Designing a minibinder against a Cys-tRNA(Pro)/Cys-tRNA(Cys) deacylase

The starting design is a 93-residue minibinder that lays its fourth strand along a Cys-tRNA(Pro)/Cys-tRNA(Cys) deacylase from Actinomycetaceae. All structures and binding outcomes here are computed predictions, with nothing measured at the bench.

Target sequence: MVDQSVSTPAVAYLLEVGVPFSQLTYEHSSEFDHGFGVEAAQKLGFDPAEVFKTLLVDADGEIVCVVVPVDHRMSLKKVARAAGAKKAQMLPPEVAQRRTGYVVGGISPFGQKQQAPVIIDQSCLNQDSIVVSGGRRGFSLRMDVLDFVDAAKALVEDVVAAS

Starting binder: MIDETVPQVLDGRRYRARLFFDEREIDRPDGRVVVHVVVTDEDDDVQEERMKVSRDVARDMIELVELARNPNGDERRARALFARLLEEMGGFL

Folding the sequences together gives this model.
Amino acid sequence: MVDQSVSTPAVAYLLEVGVPFSQLTYEHSSEFDHGFGVEAAQKLGFDPAEVFKTLLVDADGEIVCVVVPVDHRMSLKKVARAAGAKKAQMLPPEVAQRRTGYVVGGISPFGQKQQAPVIIDQSCLNQDSIVVSGGRRGFSLRMDVLDFVDAAKALVEDVVAAS
Amino acid sequence: MIDETVPQVLDGRRYRARLFFDEREIDRPDGRVVVHVVVTDEDDDVQEERMKVSRDVARDMIELVELARNPNGDERRARALFARLLEEMGGFL
């Protein structure tokens, strides 16, 4: 069987591009839990500001991949502005899974079946490294922030809700 | 399979919660149900969570959906169940 470290499309993409990254695994709760993103940060021992969640958004019919810190809400208004759209809404989960080839809770910004353009929240520039999903639950990738922006061809914008 | 959006007002703020889960999972022997929730507030700020919840919490979510469908539904109960949903998400960030 193919090694899980090389079996996800995200890992395959990053290996092909040649940027350095670390693979992180953690045992996600087999019992009950309250949320996924912040729990992942706690279990991996990272500052939540370094851990980013990946969300799919429909901005006036254009699907965009928005990457924001796990401990912040995404602002759909700011995403619309960043995408040059009038309106934005969350992509329904079944559509997001079909387009990306990932399951919700494990969507990576890399290696999507139909690759959406990536927008990342500007707070990433306050970090040396970033942690994102590796393409399945309990599997994350850590890399230099500037390498992330380059590899994802990411647009860096303000897309999180004000506190 | 449930895929429903439930509106609610808490503390003078309007919310919409999209709940997505397979209610048949309630009958599983291990008592775990995976619920996917997208909560949007009146400012269009959004939080998405995928949670493993107890059978009792899943039943609460089904009741919340049923109350939202019923124009004569118990608004106080619906508000209480919505507040429990937000608590299960770790609060609305």
């Amino acid at each position: 069987m193919v090694d899980q470290s090389v079996s996800t499309p995200a890992v395959a993409y990053l290996l092909e591009v040649g940027v350095p990254f670390s693979q992180l695994t953690y045992e996600h709760s087999s019992e009950f839990d309250h949320g996924f993103g912040v729990e992942a940060a706690q279990k991996l021992g990272f500052d939540p500001a370094e851990v980013f969640k990946t969300l799919l958004v429909d901005a006036d019919g254009e699907i965009v991949c928005v990457v924001v810190p796990v401990d912040h809400r995404m602002s759909l208004k700011k995403v619309a502005r960043a995408a040059g759209a009038k309106k934005a809404q969350m992509l329904p989960p079944e559509v997001a899974q079909r387009r990306t080839g990932y399951v919700v809770g494990g969507i990576s910004p890399f290696g999507q079946k139909q690759q959406a353009p990536v927008i990342i929240d500007q707070s990433c520039l306050n970090q040396d490294s970033i942690v994102v999903s590796g393409g399945r639950r309990g599997f994350s990738l850590r890399m230099d922030v500037l390498d992330f922006v380059d590899a994802a061809k990411a647009l860096v914008e303000d897309v999180v809700a004000a506190s | 399979m449930i895929d429903e959006t439930v509106p609610q007002v808490l503390d003078g703020r309007r919310y919409r919660a999209r709940l997505f889960f397979d209610e048949r999972e309630i009958d599983r022997p291990d008592g775990r149900v995976v619920v996917h929730v997208v909560v949007t507030d009146e400012d269009d700020d959004v939080q998405e969570e995928r949670m493993k919840v107890s059978r009792d919490v899943a039943r609460d979510m089904i009741e919340l959906v049923e109350l939202a469908r019923n124009p004569n539904g118990d608004e106080r109960r619906a508000r209480a169940l919505f507040a429990r949903l937000l608590e299960e998400m770790g609060g609305f960030l």

The binder's Asp44 and Val46 form backbone hydrogen bonds with the target's Leu76 and Met74, and its Asp45 forms a salt bridge with the target's Arg73. The far end of that strand meets the target loop around Asp33.

The first round makes D3N and V38T, and predicted binding is improved. Binder Asp3 sat near the like-charged target Glu94, whereas neutral Asn3 hydrogen-bonds to it, plausibly relieving a repulsion. Thr38 keeps the valine's contact with target Met90, and binder Arg50 gains a backbone bond to target Phe36. Neither replacement can take sole credit, and both enter the current lead.

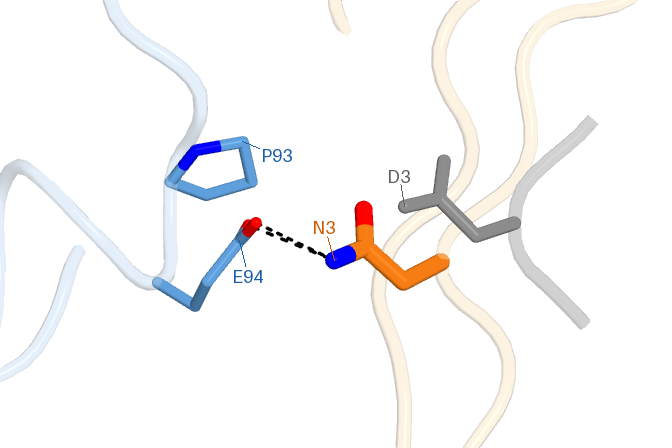
D3N beside target Pro93 and Glu94, with the old side chain gray, the new one orange and target residues blue. Each close-up shows one of several predicted models, with close polar atoms joined by dashes; the text goes by what most predictions agree on, which may be fewer bonds.

Against the current lead, the R18I and V46Y variant loses heavily on predicted affinity. Binder Arg18 lay against target Pro92 and Pro93 and paired with Glu94, while isoleucine makes no lasting contact. Tyr46 keeps the backbone bond but trades target Leu76 for Leu55. The lost salt bridge or the bulky ring could be responsible.

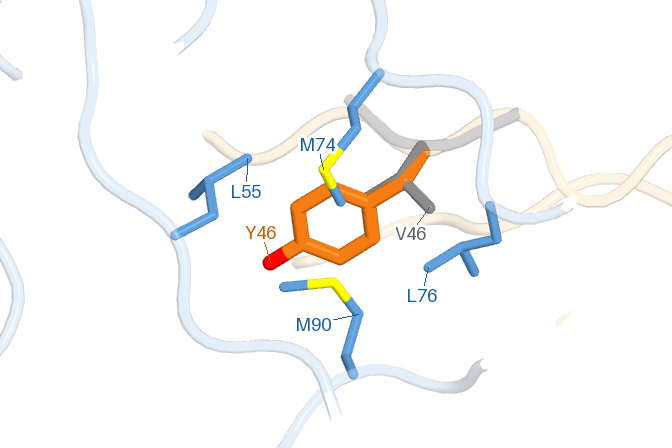
V46Y with target Leu55, Met74, Leu76 and Met90.

The F20E and V46E variant is modelled as a much weaker binder. Phe20 covered the target's Pro93, Gln97 and Val104, and Val46 nestled among its Met74, Leu76 and Met90. The variant has no reliable placement, so I can only infer that these largely nonpolar patches reject carboxylates.

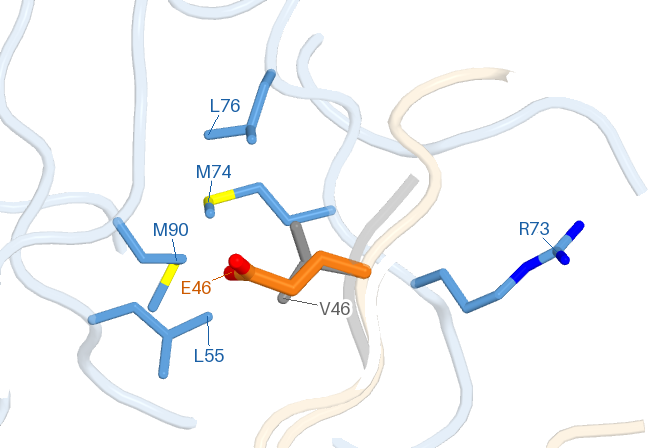
V46E, laid onto the earlier design's pose, with target Leu55, Arg73, Met74, Leu76 and Met90.

With D44W and E48F, predicted binding is severely impaired. Binder Asp44 lay against target Leu76 and Lys77, and binder Glu48 against target Leu55. The model cannot place this variant with confidence, perhaps because two large rings crowd the strand.

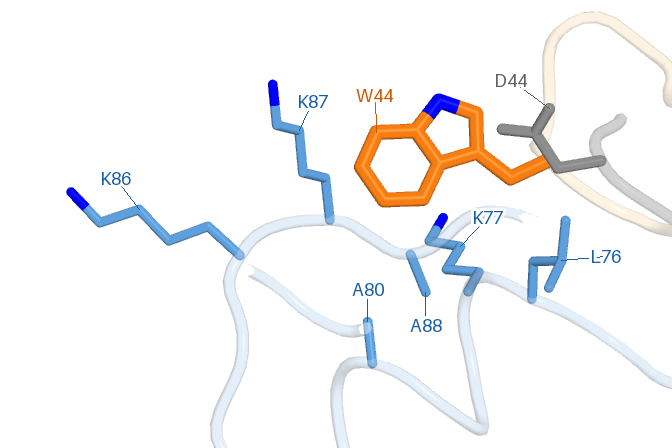
D44W with target Leu76, Lys77, Ala80, Lys86, Lys87 and Ala88.

Next, R32N with E49Y loses on computed affinity. Shortening binder Arg32 removes its salt bridge to target Asp33. Position 49 only grazes the target with either side chain, yet the binder's Arg50 and Lys52 both let go of target Phe36, suggesting a shift in the strand.

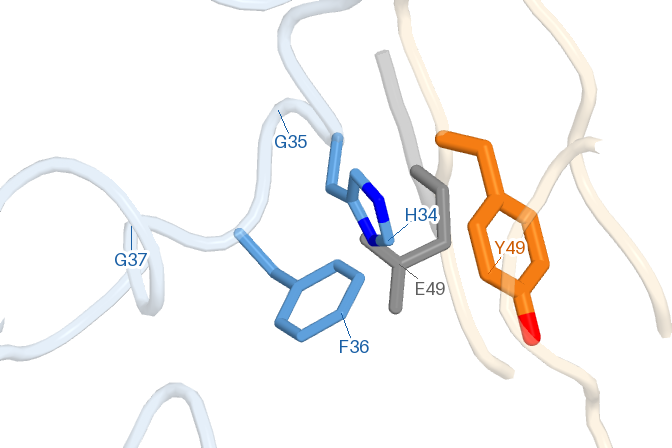
E49Y with target His34, Gly35, Phe36 and Gly37.

The V46D and K52F variant is expected to bind far more weakly than the current lead. Binder Lys52 had rested on target Phe36, and Val46 on the nonpolar patch around target Met74. No dependable pose emerges. Burying an acid at 46 is again a plausible cost, though Phe52 may contribute.

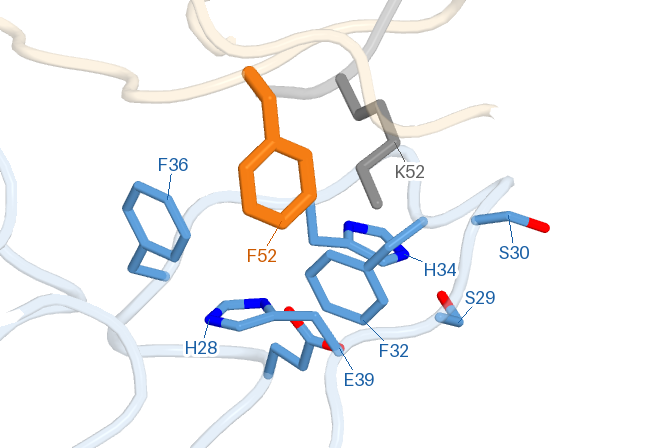
K52F with target His28, Ser29, Ser30, Phe32, His34, Phe36 and Glu39.

Under F20A and E88T, modelled binding is impaired. Alanine gives up the binder ring's contacts with target Pro93, Gln97 and Val104, and binder Asn3 and Thr38 lose contacts too. Thr88 settles against target Asp33, which the glutamate only brushed, but this apparently cannot compensate.

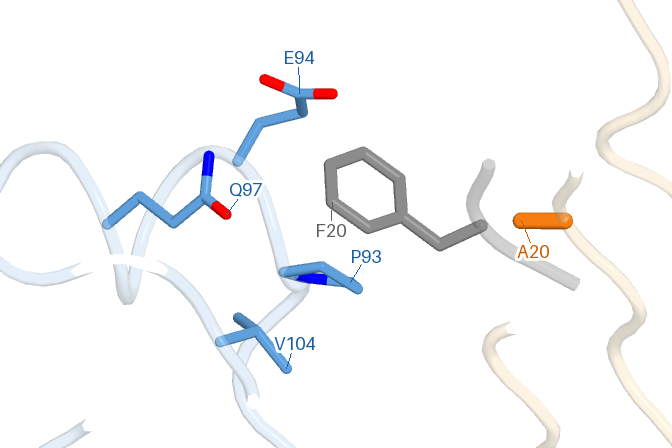
F20A with target Pro93, Glu94, Gln97 and Val104.

Pairing R32N with D45P loses badly on predicted affinity, and the pose becomes uncertain. Binder Arg32 had paired with target Asp33, and binder Asp45 lay against target Arg73 and Ala161. R32N did less harm in its earlier pairing, so I suspect the proline, which may distort the strand between two backbone anchors.

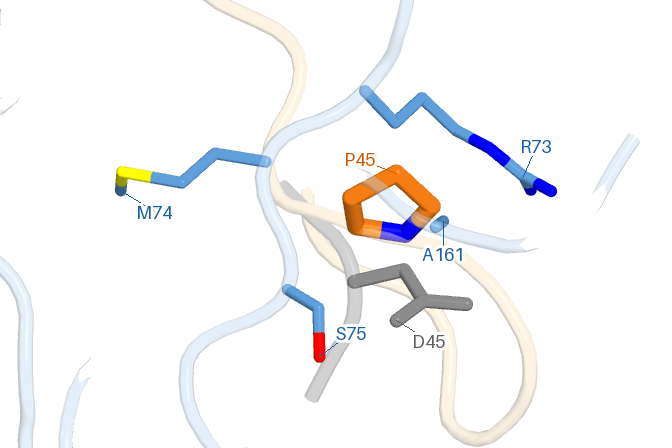
D45P, laid onto the earlier design's pose, with target Arg73, Met74, Ser75 and Ala161.

The E49A and F92M variant comes out as a weaker binder in the model. Binder Phe92 leaned on target Arg73 and Glu49 skimmed target Gly35, but neither new side chain holds a contact. The binder's Leu93 loses target Asp71, and its Arg50 and Lys52 again lose target Phe36, so the cost may be partly indirect.

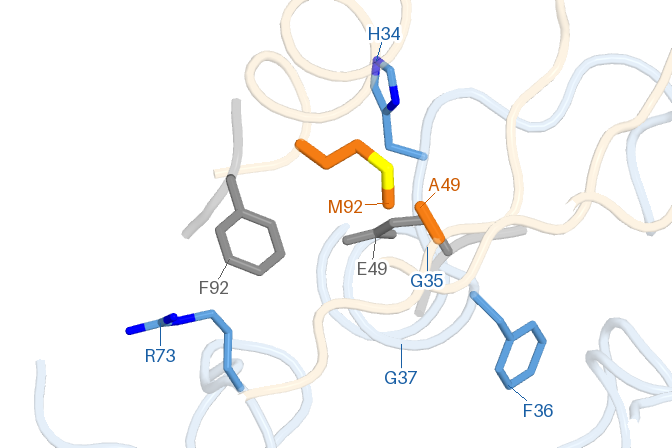
E49A and F92M with target His34, Gly35, Phe36, Gly37 and Arg73.

With V46I and E49V, predicted binding is sharply impaired. Binder Ile46 keeps the backbone bond and still touches target Leu76 and Met90, though it no longer packs against Met74. Val49 stays peripheral, and the same Phe36 contacts disappear, as with tyrosine and alanine at 49. These modest differences do not fully explain so large a drop.

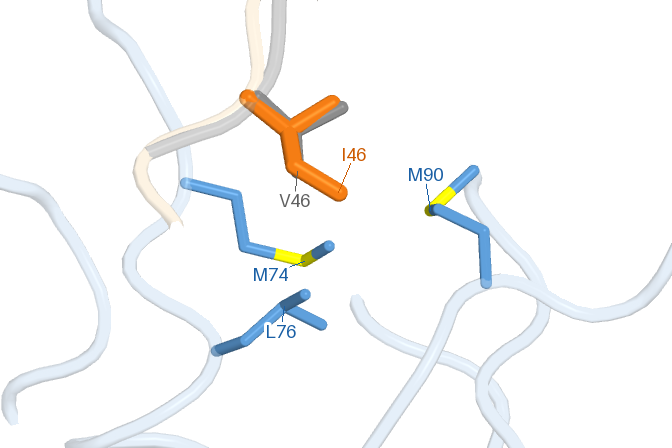
V46I with target Met74, Leu76 and Met90.

Against the current lead, D44E with R50L wins by a wide margin on predicted affinity. Binder Glu44 keeps the aspartate's contacts with target Leu76 and Lys77. Leu50 retains the backbone bond to target Phe36 and the packing on Phe36, Gly105 and Arg137, without setting a positive charge beside Arg137. That relief is my likeliest explanation, though neither replacement is tested alone. Binder Lys52 also gains a hydrogen bond to the backbone of target His28. Both replacements join the current lead.

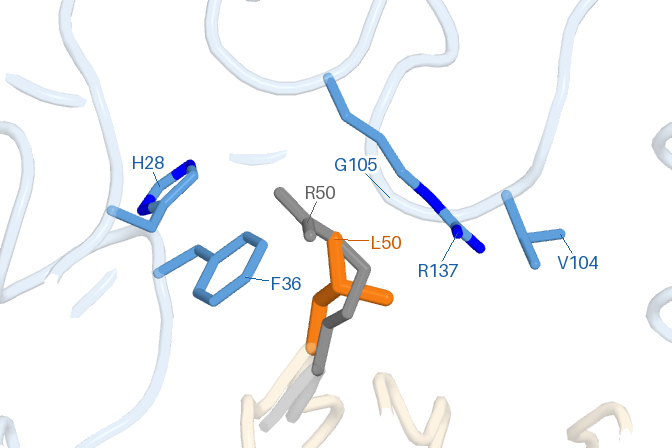
R50L with target His28, Phe36, Val104, Gly105 and Arg137.

The D41F and L50E variant is predicted to be a far weaker binder. Phe41 touches target Arg73 but forfeits the aspartate's salt bridge to it. Glu50 gains a salt bridge to target Arg137 yet loses the backbone bond to Phe36. Opposite charge is not enough in this pairing, perhaps because the site is partly nonpolar.

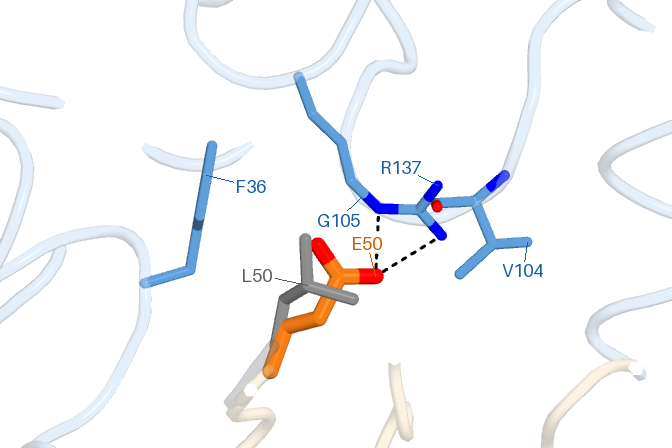
L50E with target Phe36, Val104, Gly105 and Arg137.

Computed binding under T38F and E48W is greatly impaired. Both binder rings reach further, Phe38 adding target Pro93 to Met90, and Trp48 adding target Val104 and Gly105 to Leu55. Meanwhile the binder's Asn3 and Arg18 lose target Glu94. The bulk seems to push the sheet out of position, despite new salt bridges to target Arg137.

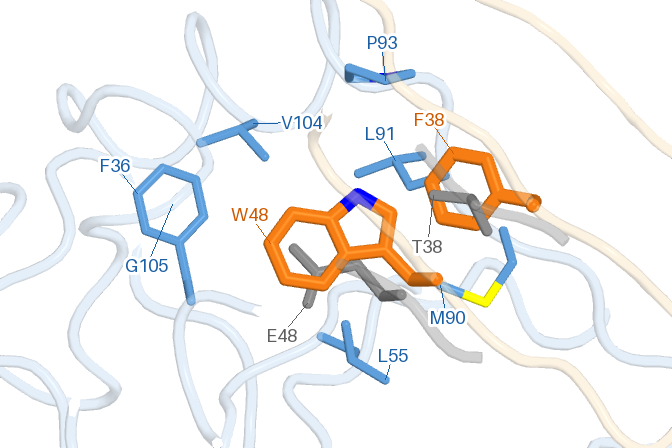
E48W and T38F with target Phe36, Leu55, Met90, Leu91, Pro93, Val104 and Gly105.

The D45E and L50M variant roughly ties on predicted affinity, so the current lead stays. Binder Glu45 preserves the salt bridge to target Arg73, although binder Asp41 loses its own. Met50 touches target Val104 and Gly105 but leaves Phe36 and Arg137. Keeping an acid at 45 and a nonpolar chain at 50 appears sufficient.

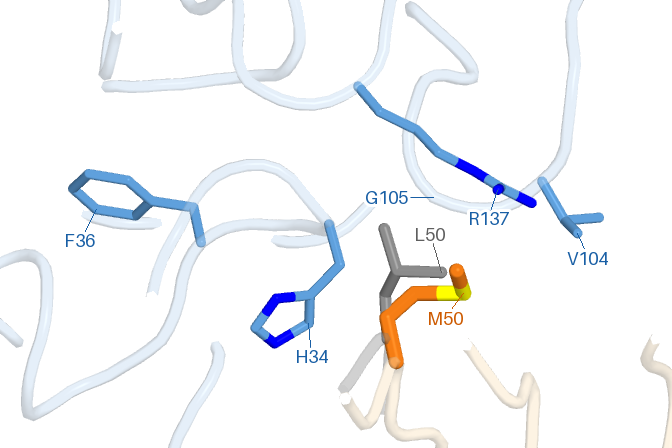
L50M with target His34, Phe36, Val104, Gly105 and Arg137.

The Q47L and L50R variant, set against the current lead, is a weaker predicted binder. Leu47 rests on target Arg73, which the glutamine hardly reached. Binder Arg50 brings back the like charge beside target Arg137 and lacks the backbone bond to Phe36. This fits the repulsion argument, although Leu47 may share the cost.

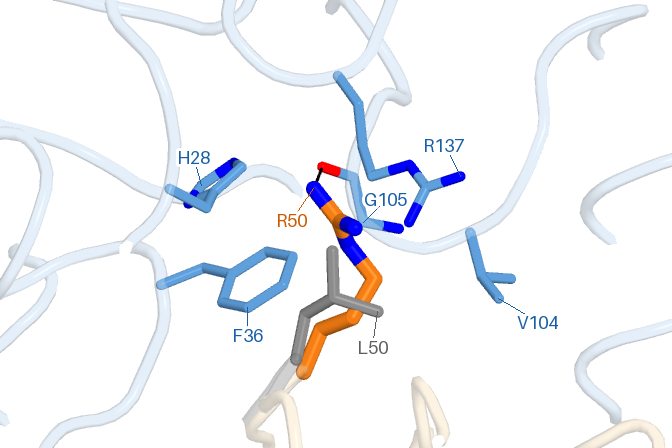
L50R with target His28, Phe36, Val104, Gly105 and Arg137.

The best design overall carries D3N, V38T, D44E and R50L. It is predicted to bind far better than the start, with a confidently modelled interface.

Final binder: MINETVPQVLDGRRYRARLFFDEREIDRPDGRVVVHVTVTDEDEDVQEELMKVSRDVARDMIELVELARNPNGDERRARALFARLLEEMGGFL

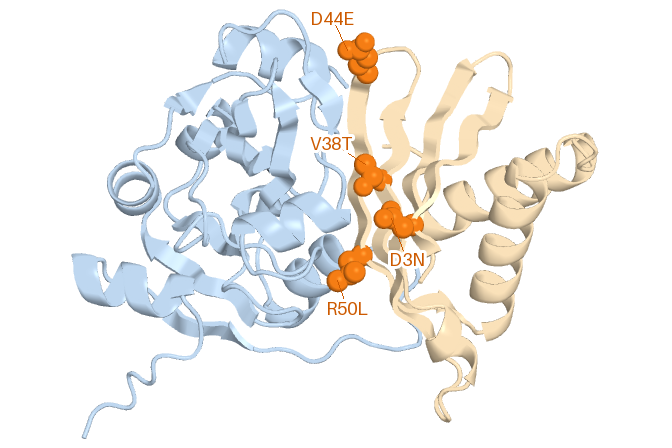
The whole final complex, with the target pale blue, the binder pale orange and side chains that differ from the start as orange spheres.

The predictions favor a binder whose fourth strand bonds through its backbone at 44, 46 and 50 to the target's Leu76, Met74 and Phe36. They favor valine at 46 and an uncharged, nonpolar leucine or methionine at 50, near target Arg137. Binder acids at 41 and 45 suit target Arg73, with Phe92 alongside. Across the sheet, the binder's Asn3 and Arg18 suit target Glu94, and its Phe20 covers target Pro93 and Val104. Binder Arg32, Glu49 and Lys52 are best retained.

Because every replacement came paired, the cautions are inferences. The predictions disfavor acids at binder positions 20 and 46, either charge at 50, proline at 45, and large rings at 38, 44, 46 and 48, even where those rings add contacts.